The target is a DUF732 domain-containing protein from Rhodococcus, possibly a single domain of it.

Target sequence: MAIVLGVMFLSACGSDDSAAPEATPTTTAAPTTTKKLTGDDLFVQELRNGGIFPTTSQVPLLTPLARQTCSALASTTLPDDQKFDKMVELSMILGAGKNIFDNQVTAEAYMKASIAAYCPQYLALIPA

Starting nanobody (VHH) sequence: QLQLQESGPGLVKPSETLSLTCTVSGGPIITWLYLWGWIRQPPGKGLEWIGHILLIGRTKYNPSLENRVTISVDTSKNQFSLKLSSVTAADTAVYYCARIHYETRRIDHRGQGTLVTVSS

In silico complex, binder last:
């Protein structure tokens, strides 16, 4: 019996009590809901994909502004080919000194994550 | 619908600090494309811009006041504030808080105003 669980679970959520990985059961199985991430969860994933790793306490500082991305992109008077760069510039201003996007690279990652999570109809604004 | 409401003491003694708070309701204070600012109107005079803040502490103040003024934001209370130090009778005015569109610099919402009198 090799169920010394305290070792393998120190950094993982959930202990126990799964046996080995299995082929997929077909019926009666535990719920297999794999939901596509949306909203704040997608935003955090996209931040991490872009190299931004907010702490749990930092996330609430970032999401209120990010959730407003659609209305901001719709309300600016700039041509579409300038909107992304302007929002990146504002992201640096709004994030300077306290948030994690105080330079061009991180501000771009923040804006990409914001669009992907909250405003995907504007994905085409992101430069290739 | 967005509303701004000033609060604070209506009477301040000379040499002390005037302190006002603007409470924002109907919309978040953390927002793109807007500045949060203070203006005042001394009796019988026109409006005077005091200053404004873009969230995270990017401030701009009227040069005539900049050594005495601080504008700050409390995002947890959805409020921003004005502190004006070392007041004199010349600082007696109706004080308004405002939301200013970043690109156009026009006020799109303003509080009702609060009279602050500087007197002994």
């Amino acid at each position: 019996m090799a169920i010394v669980l305290g070792v393998m679970f120190l950094s993982a959520c959930g202990s126990d009590d799964s046996a080995a990985p299995e082929a997929t059961p077909t019926t009666t199985a535990a719920p297999t809901t794999t939901k596509k991430l949306t909203g704040d969860d997608l935003f955090v994933q996209e931040l991490r994909n872009g190299g931004i790793f907010p702490t749990t306490s930092q996330v609430p500082l970032l999401t209120p502004l990010a959730r407003q991305t659609c209305s901001a992109l719709a309300s600016t008077t700039l041509p579409d080919d300038q909107k992304f760069d302007k929002m990146v510039e504002l992201s640096m201003i709004l994030g300077a000194g306290k948030n994690i996007f105080d330079n061009q690279v991180t501000a771009e990652a923040y804006m990409k994550a914001s669009i992907a999570a909250y405003c995907p109809q504007y994905l085409a604004l992101i430069p290739a | 619908q967005l509303q701004l409401q000033e609060s604070g003491p209506g009477l301040v003694k000379p040499s002390e600090t005037l302190s006002l708070t603007c409470t924002v309701s109907g919309g978040p204070i953390i927002t793109w494309l807007y500045l949060w600012g203070w203006i005042r109107q001394p009796p019988g005079k026109g409006l005077e811009w005091i200053g404004h803040i873009l969230l995270i502490g990017r401030t701009k103040y009227n040069p005539s006041l900049e050594n005495r003024v601080t504008i700050s934001v409390d995002t947890s209370k959805n409020q921003f504030s004005l502190k004006l130090s070392s007041v004199t009778a010349a600082d007696t005015a109706v004080y308004y808080c405002a939301r200013i569109h970043y690109e156009t610099r026009r006020i799109d919402h303003r509080g009702q105003g609060t009279l602050v009198t500087v007197s002994s």

All structures and outcomes here are computed predictions about the interface, and none has been checked by experiment.

The first variant is I30S/T31I/L55I/Y102W, numbered sequentially along the chain. Binder Ile30 lies against target Pro64 and Leu65, and both its backbone and Thr31 hydrogen-bond to target Gln68. Binder Leu55 grazes target Leu94, while Tyr102 rests on target Leu90. The combination is computed to be strongly unfavorable. It has no reliable placement on the target, so contacts cannot tell us which mutation is responsible.

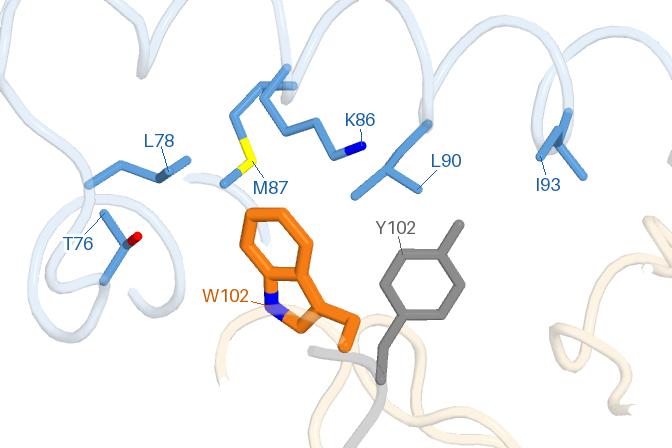
Y102W, with the old side chain gray, the new one orange, and target residues including Lys86, Met87 and Leu90 blue. Dashes in these pictures mark polar contacts in a single prediction; some don't hold up in repeat predictions, and the text doesn't count them.

L33P/L55Y/I56V/Y102R revisits binder positions 55 and 102. It also replaces Leu33, which meets target Ala72 and Thr76, and Ile56, which meets target Lys98. The computed result is highly unfavorable, with no settled binding mode. Proline may distort CDR1, and arginine may suit target Leu90 poorly, but neither is tested alone.

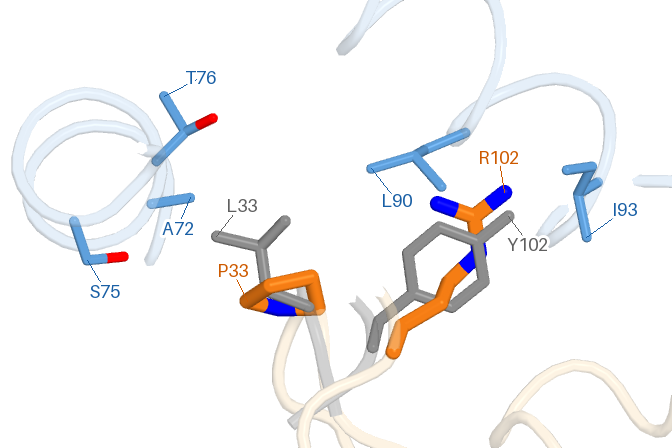
Y102R and L33P, overlaid on the earlier pose, near target Ala72, Thr76 and Leu90.

In P28K/T31L/W32G/I56F, binder Pro28 starts with only a light touch on target Gln68. Binder Trp32, by contrast, hydrogen-bonds to the backbone of target Leu65 and sits among target Leu65, Gln68, Ala72, Met87, Leu90, Ser91, Leu94, Tyr110 and Met111. This variant is computed to be very unfavorable and cannot be placed with confidence. Glycine would leave that largely nonpolar pocket empty, which is one plausible cause.

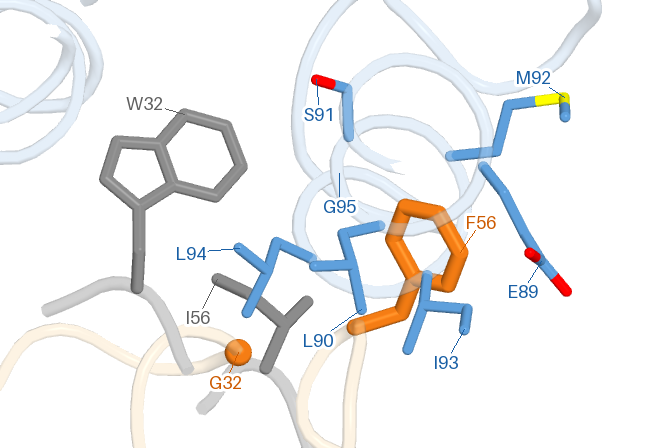
W32G and I56F, overlaid on the earlier pose, near target Leu90, Ser91 and Leu94.

I30N/W32Y/L55I/E103S puts a smaller aromatic ring in the same pocket and shortens binder Glu103, which hydrogen-bonds to target Thr76 and Thr77. The set is computed to be unfavorable by a wide margin. No dependable complex emerges, perhaps because contacts in CDR1 and CDR3 are disturbed together.

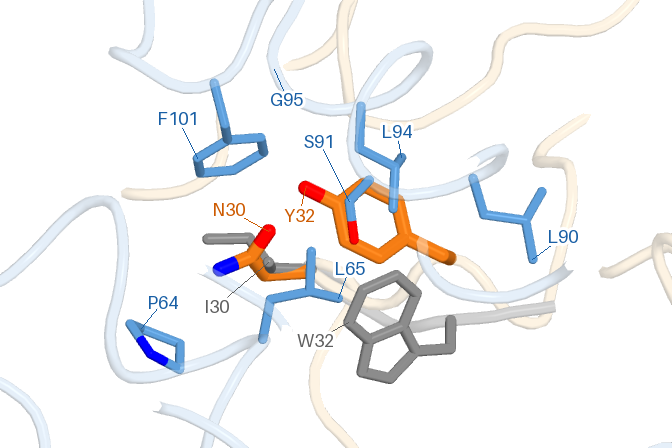
W32Y and I30N, overlaid on the earlier pose, near target Pro64, Leu65 and Leu90.

W32L changes only the binder's pocket-filling tryptophan. It is computed to be strongly unfavorable, and the nanobody's position becomes uncertain. Nonpolar character alone seems insufficient here: leucine lacks both the broad indole surface and the ring NH that can donate a hydrogen bond.

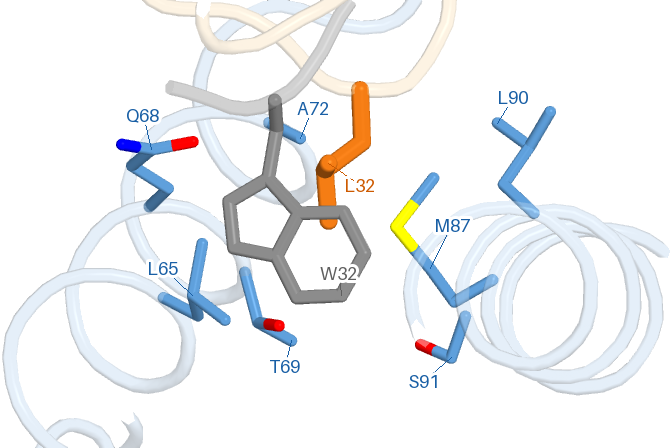
W32L among target Leu65, Gln68, Ala72, Met87 and Leu90.

E103T alters just the CDR3 glutamate that reaches target Thr76 and Thr77. The computed effect is very unfavorable, leaving no trustworthy model of the complex. Threonine can form hydrogen bonds, but it probably lacks the reach or the charge this position needs.

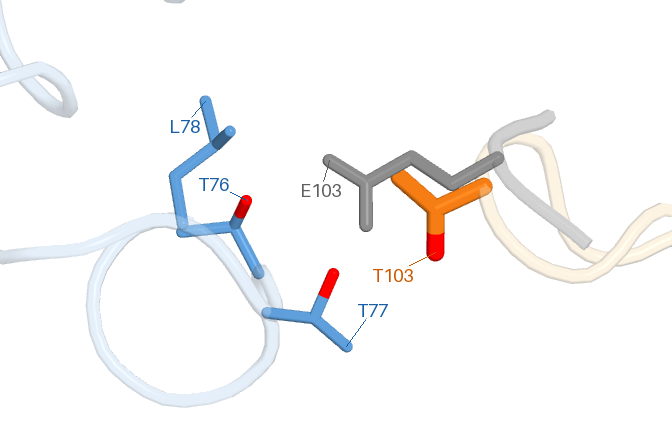
E103T, overlaid on the earlier pose, beside target Thr76, Thr77 and Leu78.

P28R/T31S/W32A/L54D combines CDR1 mutations with the replacement of binder Leu54, which leans on target Ile93 and Leu94. Together they are computed to be highly unfavorable, and no clear orientation is found. Losing Trp32 could be enough, although a carboxylate facing two nonpolar side chains may add to the cost.

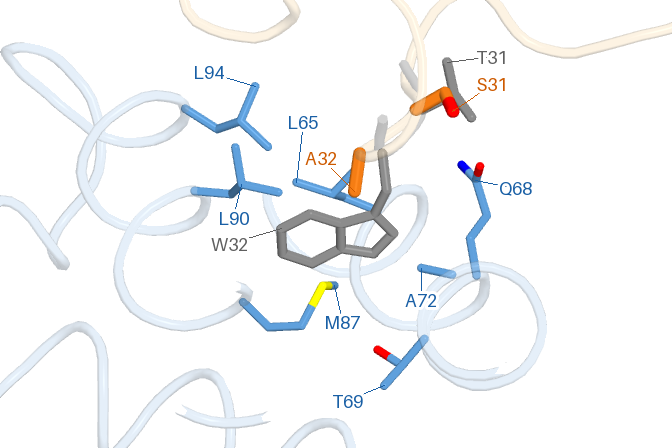
W32A and T31S, overlaid on the earlier pose, near target Leu65, Gln68 and Met87.

P28S/T31S/L54F/R58N changes two binder residues beside target Gln68 and two, Leu54 and Arg58, that contact target Ile93. It is computed to be unfavorable, though less severely than the preceding variants. Its placement is too uncertain for contacts to explain the result, and the starting sequence remains the working design.

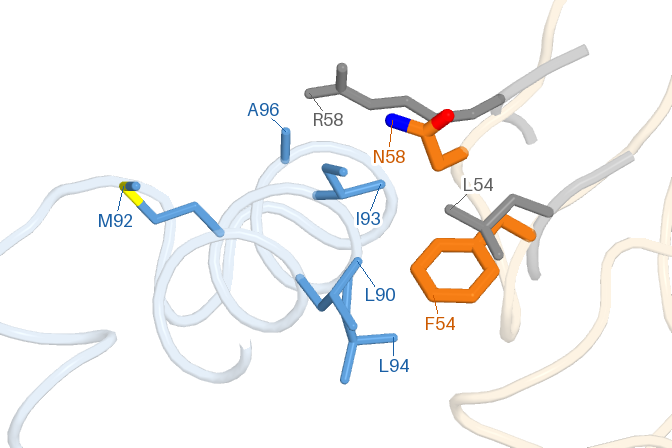
R58N and L54F near target Leu90, Ile93 and Leu94.

E103Y offers target Thr76 and Thr77 an aromatic side chain in place of the binder's glutamate. The swap is computed to be strongly unfavorable, with no well-defined complex. Since both small threonine and large tyrosine fare poorly, the flexible, charged side chain of glutamate is probably what matters.

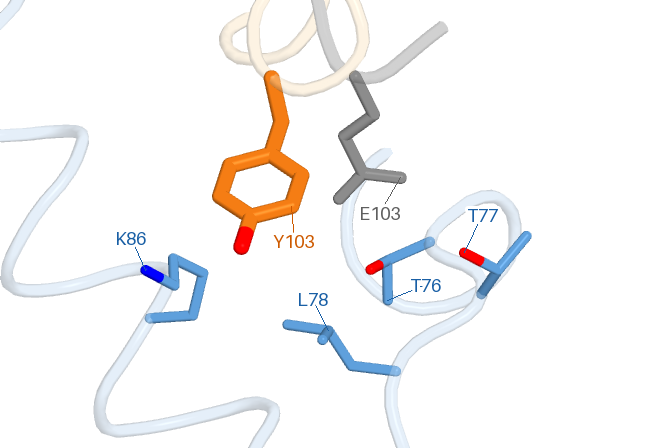
E103Y beside target Thr76, Thr77, Leu78 and Lys86.

G57A adds a methyl group to binder Gly57, a CDR2 residue with no persistent target contact. The mutation is computed to be favorable and enters the working design. Ala57 brushes target Ile93, Leu94 and Gly97, and binder Leu55 now settles against target Leu90 and Ile93. Meanwhile, binder Ile30 and Thr31 lose their hydrogen bonds to target Gln68, and Trp32 loses contact with target Leu94. Alanine may restrict CDR2 to a shape whose improved packing outweighs these losses.

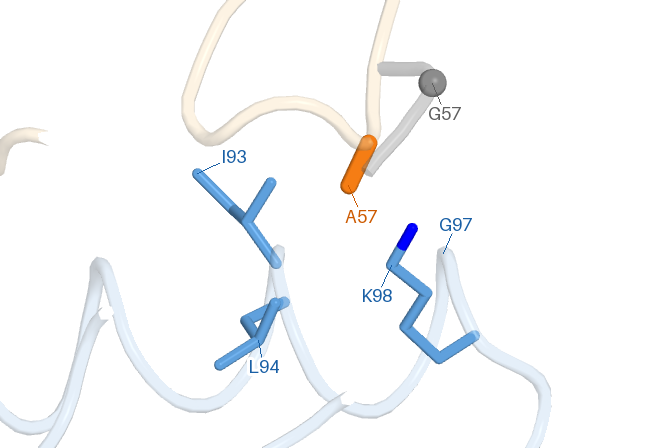
G57A, with the old binder overlaid on the new pose, near target Ile93, Leu94, Gly97 and Lys98.

P28S/T31A acts at the edge of the interface, where binder Pro28 skims target Gln68 and Thr31 now only grazes target Leu65. Computed to be favorable, the pair is carried forward. Ser28 makes no lasting contact and Ala31 keeps the same faint one, so the contacts do not explain the gain.

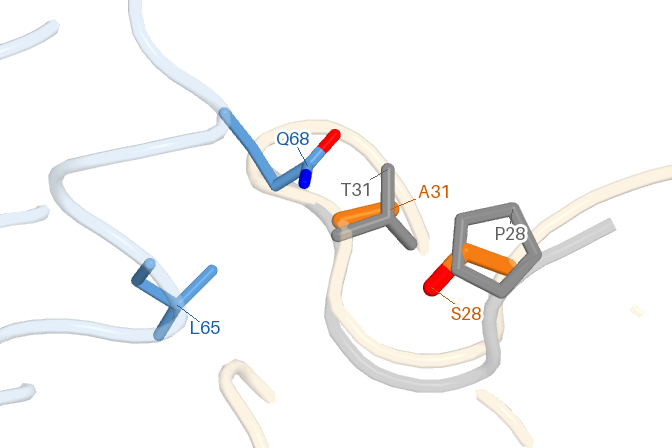
T31A and P28S beside target Leu65 and Gln68.

A31S/I56F/T59A/I107F replaces the new Ala31 along with binder Ile56, whose backbone now hydrogen-bonds to target Lys98. Binder Thr59 and Ile107 have no regular partner on the target. The variant is computed to be very unfavorable and yields no reliable binding geometry. A bulky ring at position 56 might unsettle CDR2, but the other mutations could also alter loop shape.

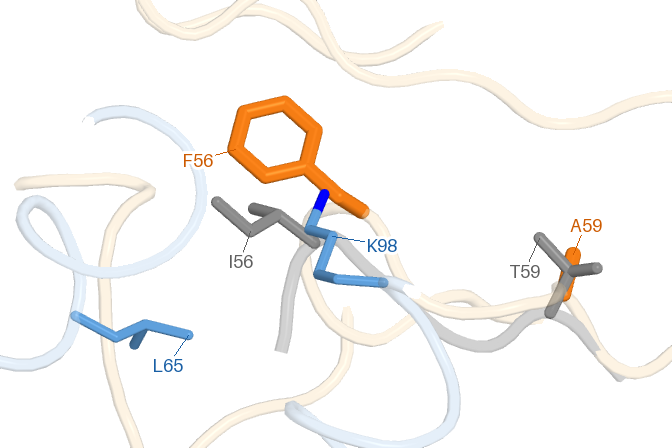
I56F and T59A, overlaid on the earlier pose, with target Leu65 and Lys98.

Next comes I29V/I30S/L33F/R58K. Binder Ile29 has no stable target contact, Ile30 meets target Pro64 and Leu65, Leu33 now meets only target Thr76, and Arg58 lies along target Ile93. This variant is computed to be favorable and becomes the working design.

Phe33 spreads across target Ala72, Thr76, Leu78, Met87 and Leu90, while Ser30 and Lys58 keep their predecessors' partners. Binder Ser28 gains contact with target Gln68, as does binder framework residue Thr75 with target Pro64. Binder Glu103 trades its hydrogen bond to target Thr76 for a salt bridge with target Lys86. Fuller coverage of a nonpolar patch by the phenyl ring is a plausible contribution, although no variant isolates it.

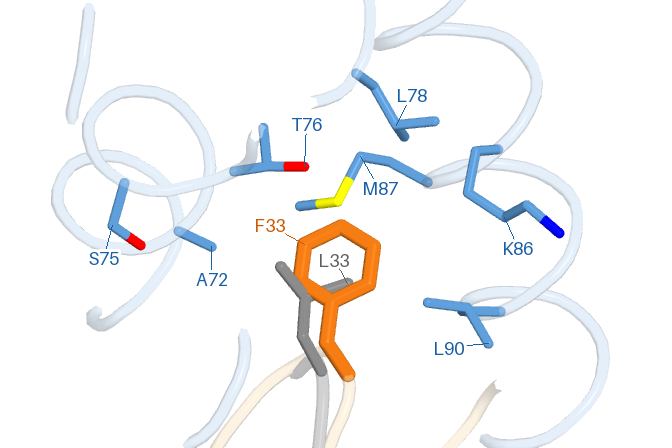
L33F among target Ala72, Thr76, Leu78, Met87 and Leu90.

L55D introduces a charge where binder Leu55 now nestles against target Leu65, Leu90 and Ile93. The computed outcome is strongly unfavorable. Asp55 forms a salt bridge with target Lys98, but the leucine's packing disappears, as do the bond from binder Ile56 to target Lys98 and the contact of binder Ala57 with target Leu94. An ion pair apparently cannot repay the lost nonpolar burial and the disturbance to its neighbors.

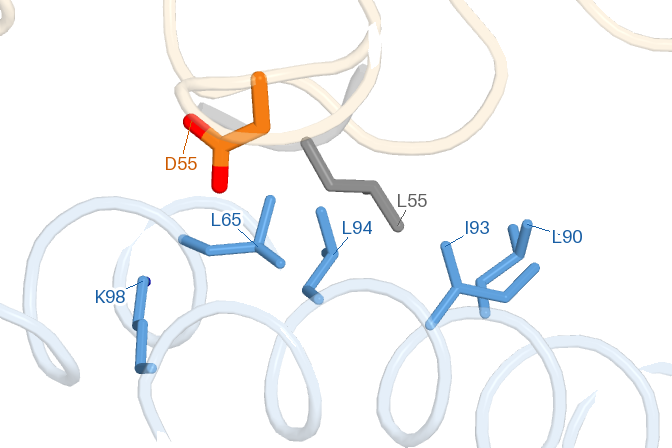
L55D near target Leu65, Leu90, Ile93, Leu94 and Lys98.

W32R/I56D places charges at binder Trp32, in the pocket, and Ile56, whose backbone holds target Lys98. The pair is computed to be highly unfavorable, with no convincing docked arrangement. Burying arginine among nonpolar residues is likely costly, in keeping with the poor showing of the earlier variants lacking Trp32.

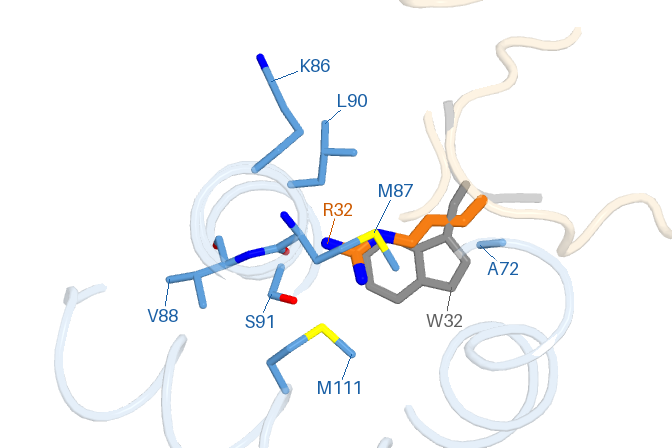
W32R, overlaid on the earlier pose, among target Ala72, Met87, Leu90 and Met111.

S30I/I56P restores the binder's original isoleucine beside target Pro64 and Leu65 and puts proline at the position bonded to target Lys98. This is computed to be unfavorable by a large margin. Ile30 contacts only target Leu65, and Pro56 loses the hydrogen bond, merely brushing target Leu94. Binder Ser28, Leu55 and Thr75 also part from target Gln68, Ile93 and Pro64, respectively. Proline's constrained backbone may reshape CDR2, though either mutation could contribute.

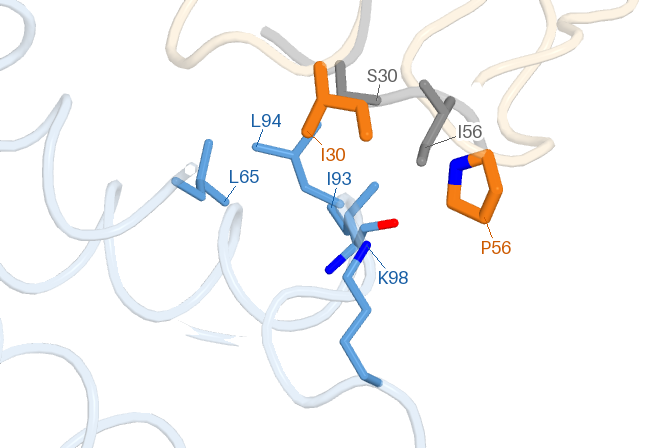
S30I and I56P, with the old binder overlaid on the new pose, near target Leu65, Ile93, Leu94 and Lys98.

S30L/F33Q enlarges binder Ser30, next to target Pro64 and Leu65, and replaces the ring that spans target Ala72, Leu78, Met87 and their neighbors. The two are computed to be very unfavorable, and the binding mode is unresolved. Polar glutamine probably covers that patch poorly, and leucine may also crowd position 30.

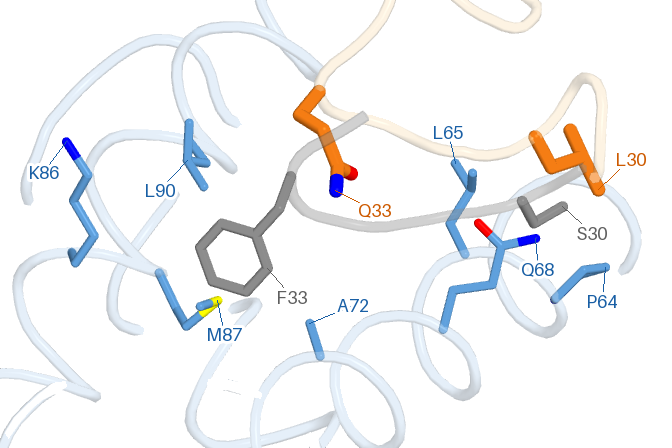
F33Q and S30L near target Pro64, Leu65, Ala72, Met87 and Leu90.

The best design overall carries P28S/I29V/I30S/T31A/L33F/G57A/R58K. It is computed to be far more favorable than the start, and its interface is predicted with confidence.

Final sequence: QLQLQESGPGLVKPSETLSLTCTVSGGSVSAWFYLWGWIRQPPGKGLEWIGHILLIAKTKYNPSLENRVTISVDTSKNQFSLKLSSVTAADTAVYYCARIHYETRRIDHRGQGTLVTVSS

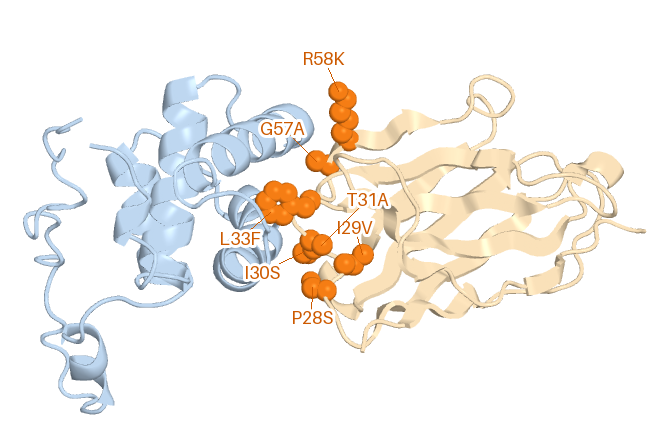
The final complex, with the target pale blue, the binder pale orange, and side chains that differ from the start as orange spheres.

The predictions favor a binder that covers this target's nonpolar helical surface with two aromatic CDR1 residues. Trp32 fills the pocket and hydrogen-bonds to the backbone of target Leu65, while Phe33 extends the coverage toward target Leu78. In CDR2, they favor leucines at 54 and 55 around target Ile93, a backbone at 56 able to bond to target Lys98, and alanine over glycine at 57. In CDR3, Tyr102 stays on target Leu90, and position 103 prefers glutamate, which can reach target Lys86. Small side chains are accommodated at binder positions 28, 30 and 31, as is lysine at 58.

The single mutations give the clearest predicted warnings: avoid trading Trp32 for a smaller aliphatic residue, making Leu55 acidic, or replacing Glu103 with a neutral hydroxyl-bearing residue. Proline or a polar residue at 33 and replacements of Ile56 also look unfavorable, although that evidence comes only from combined mutations.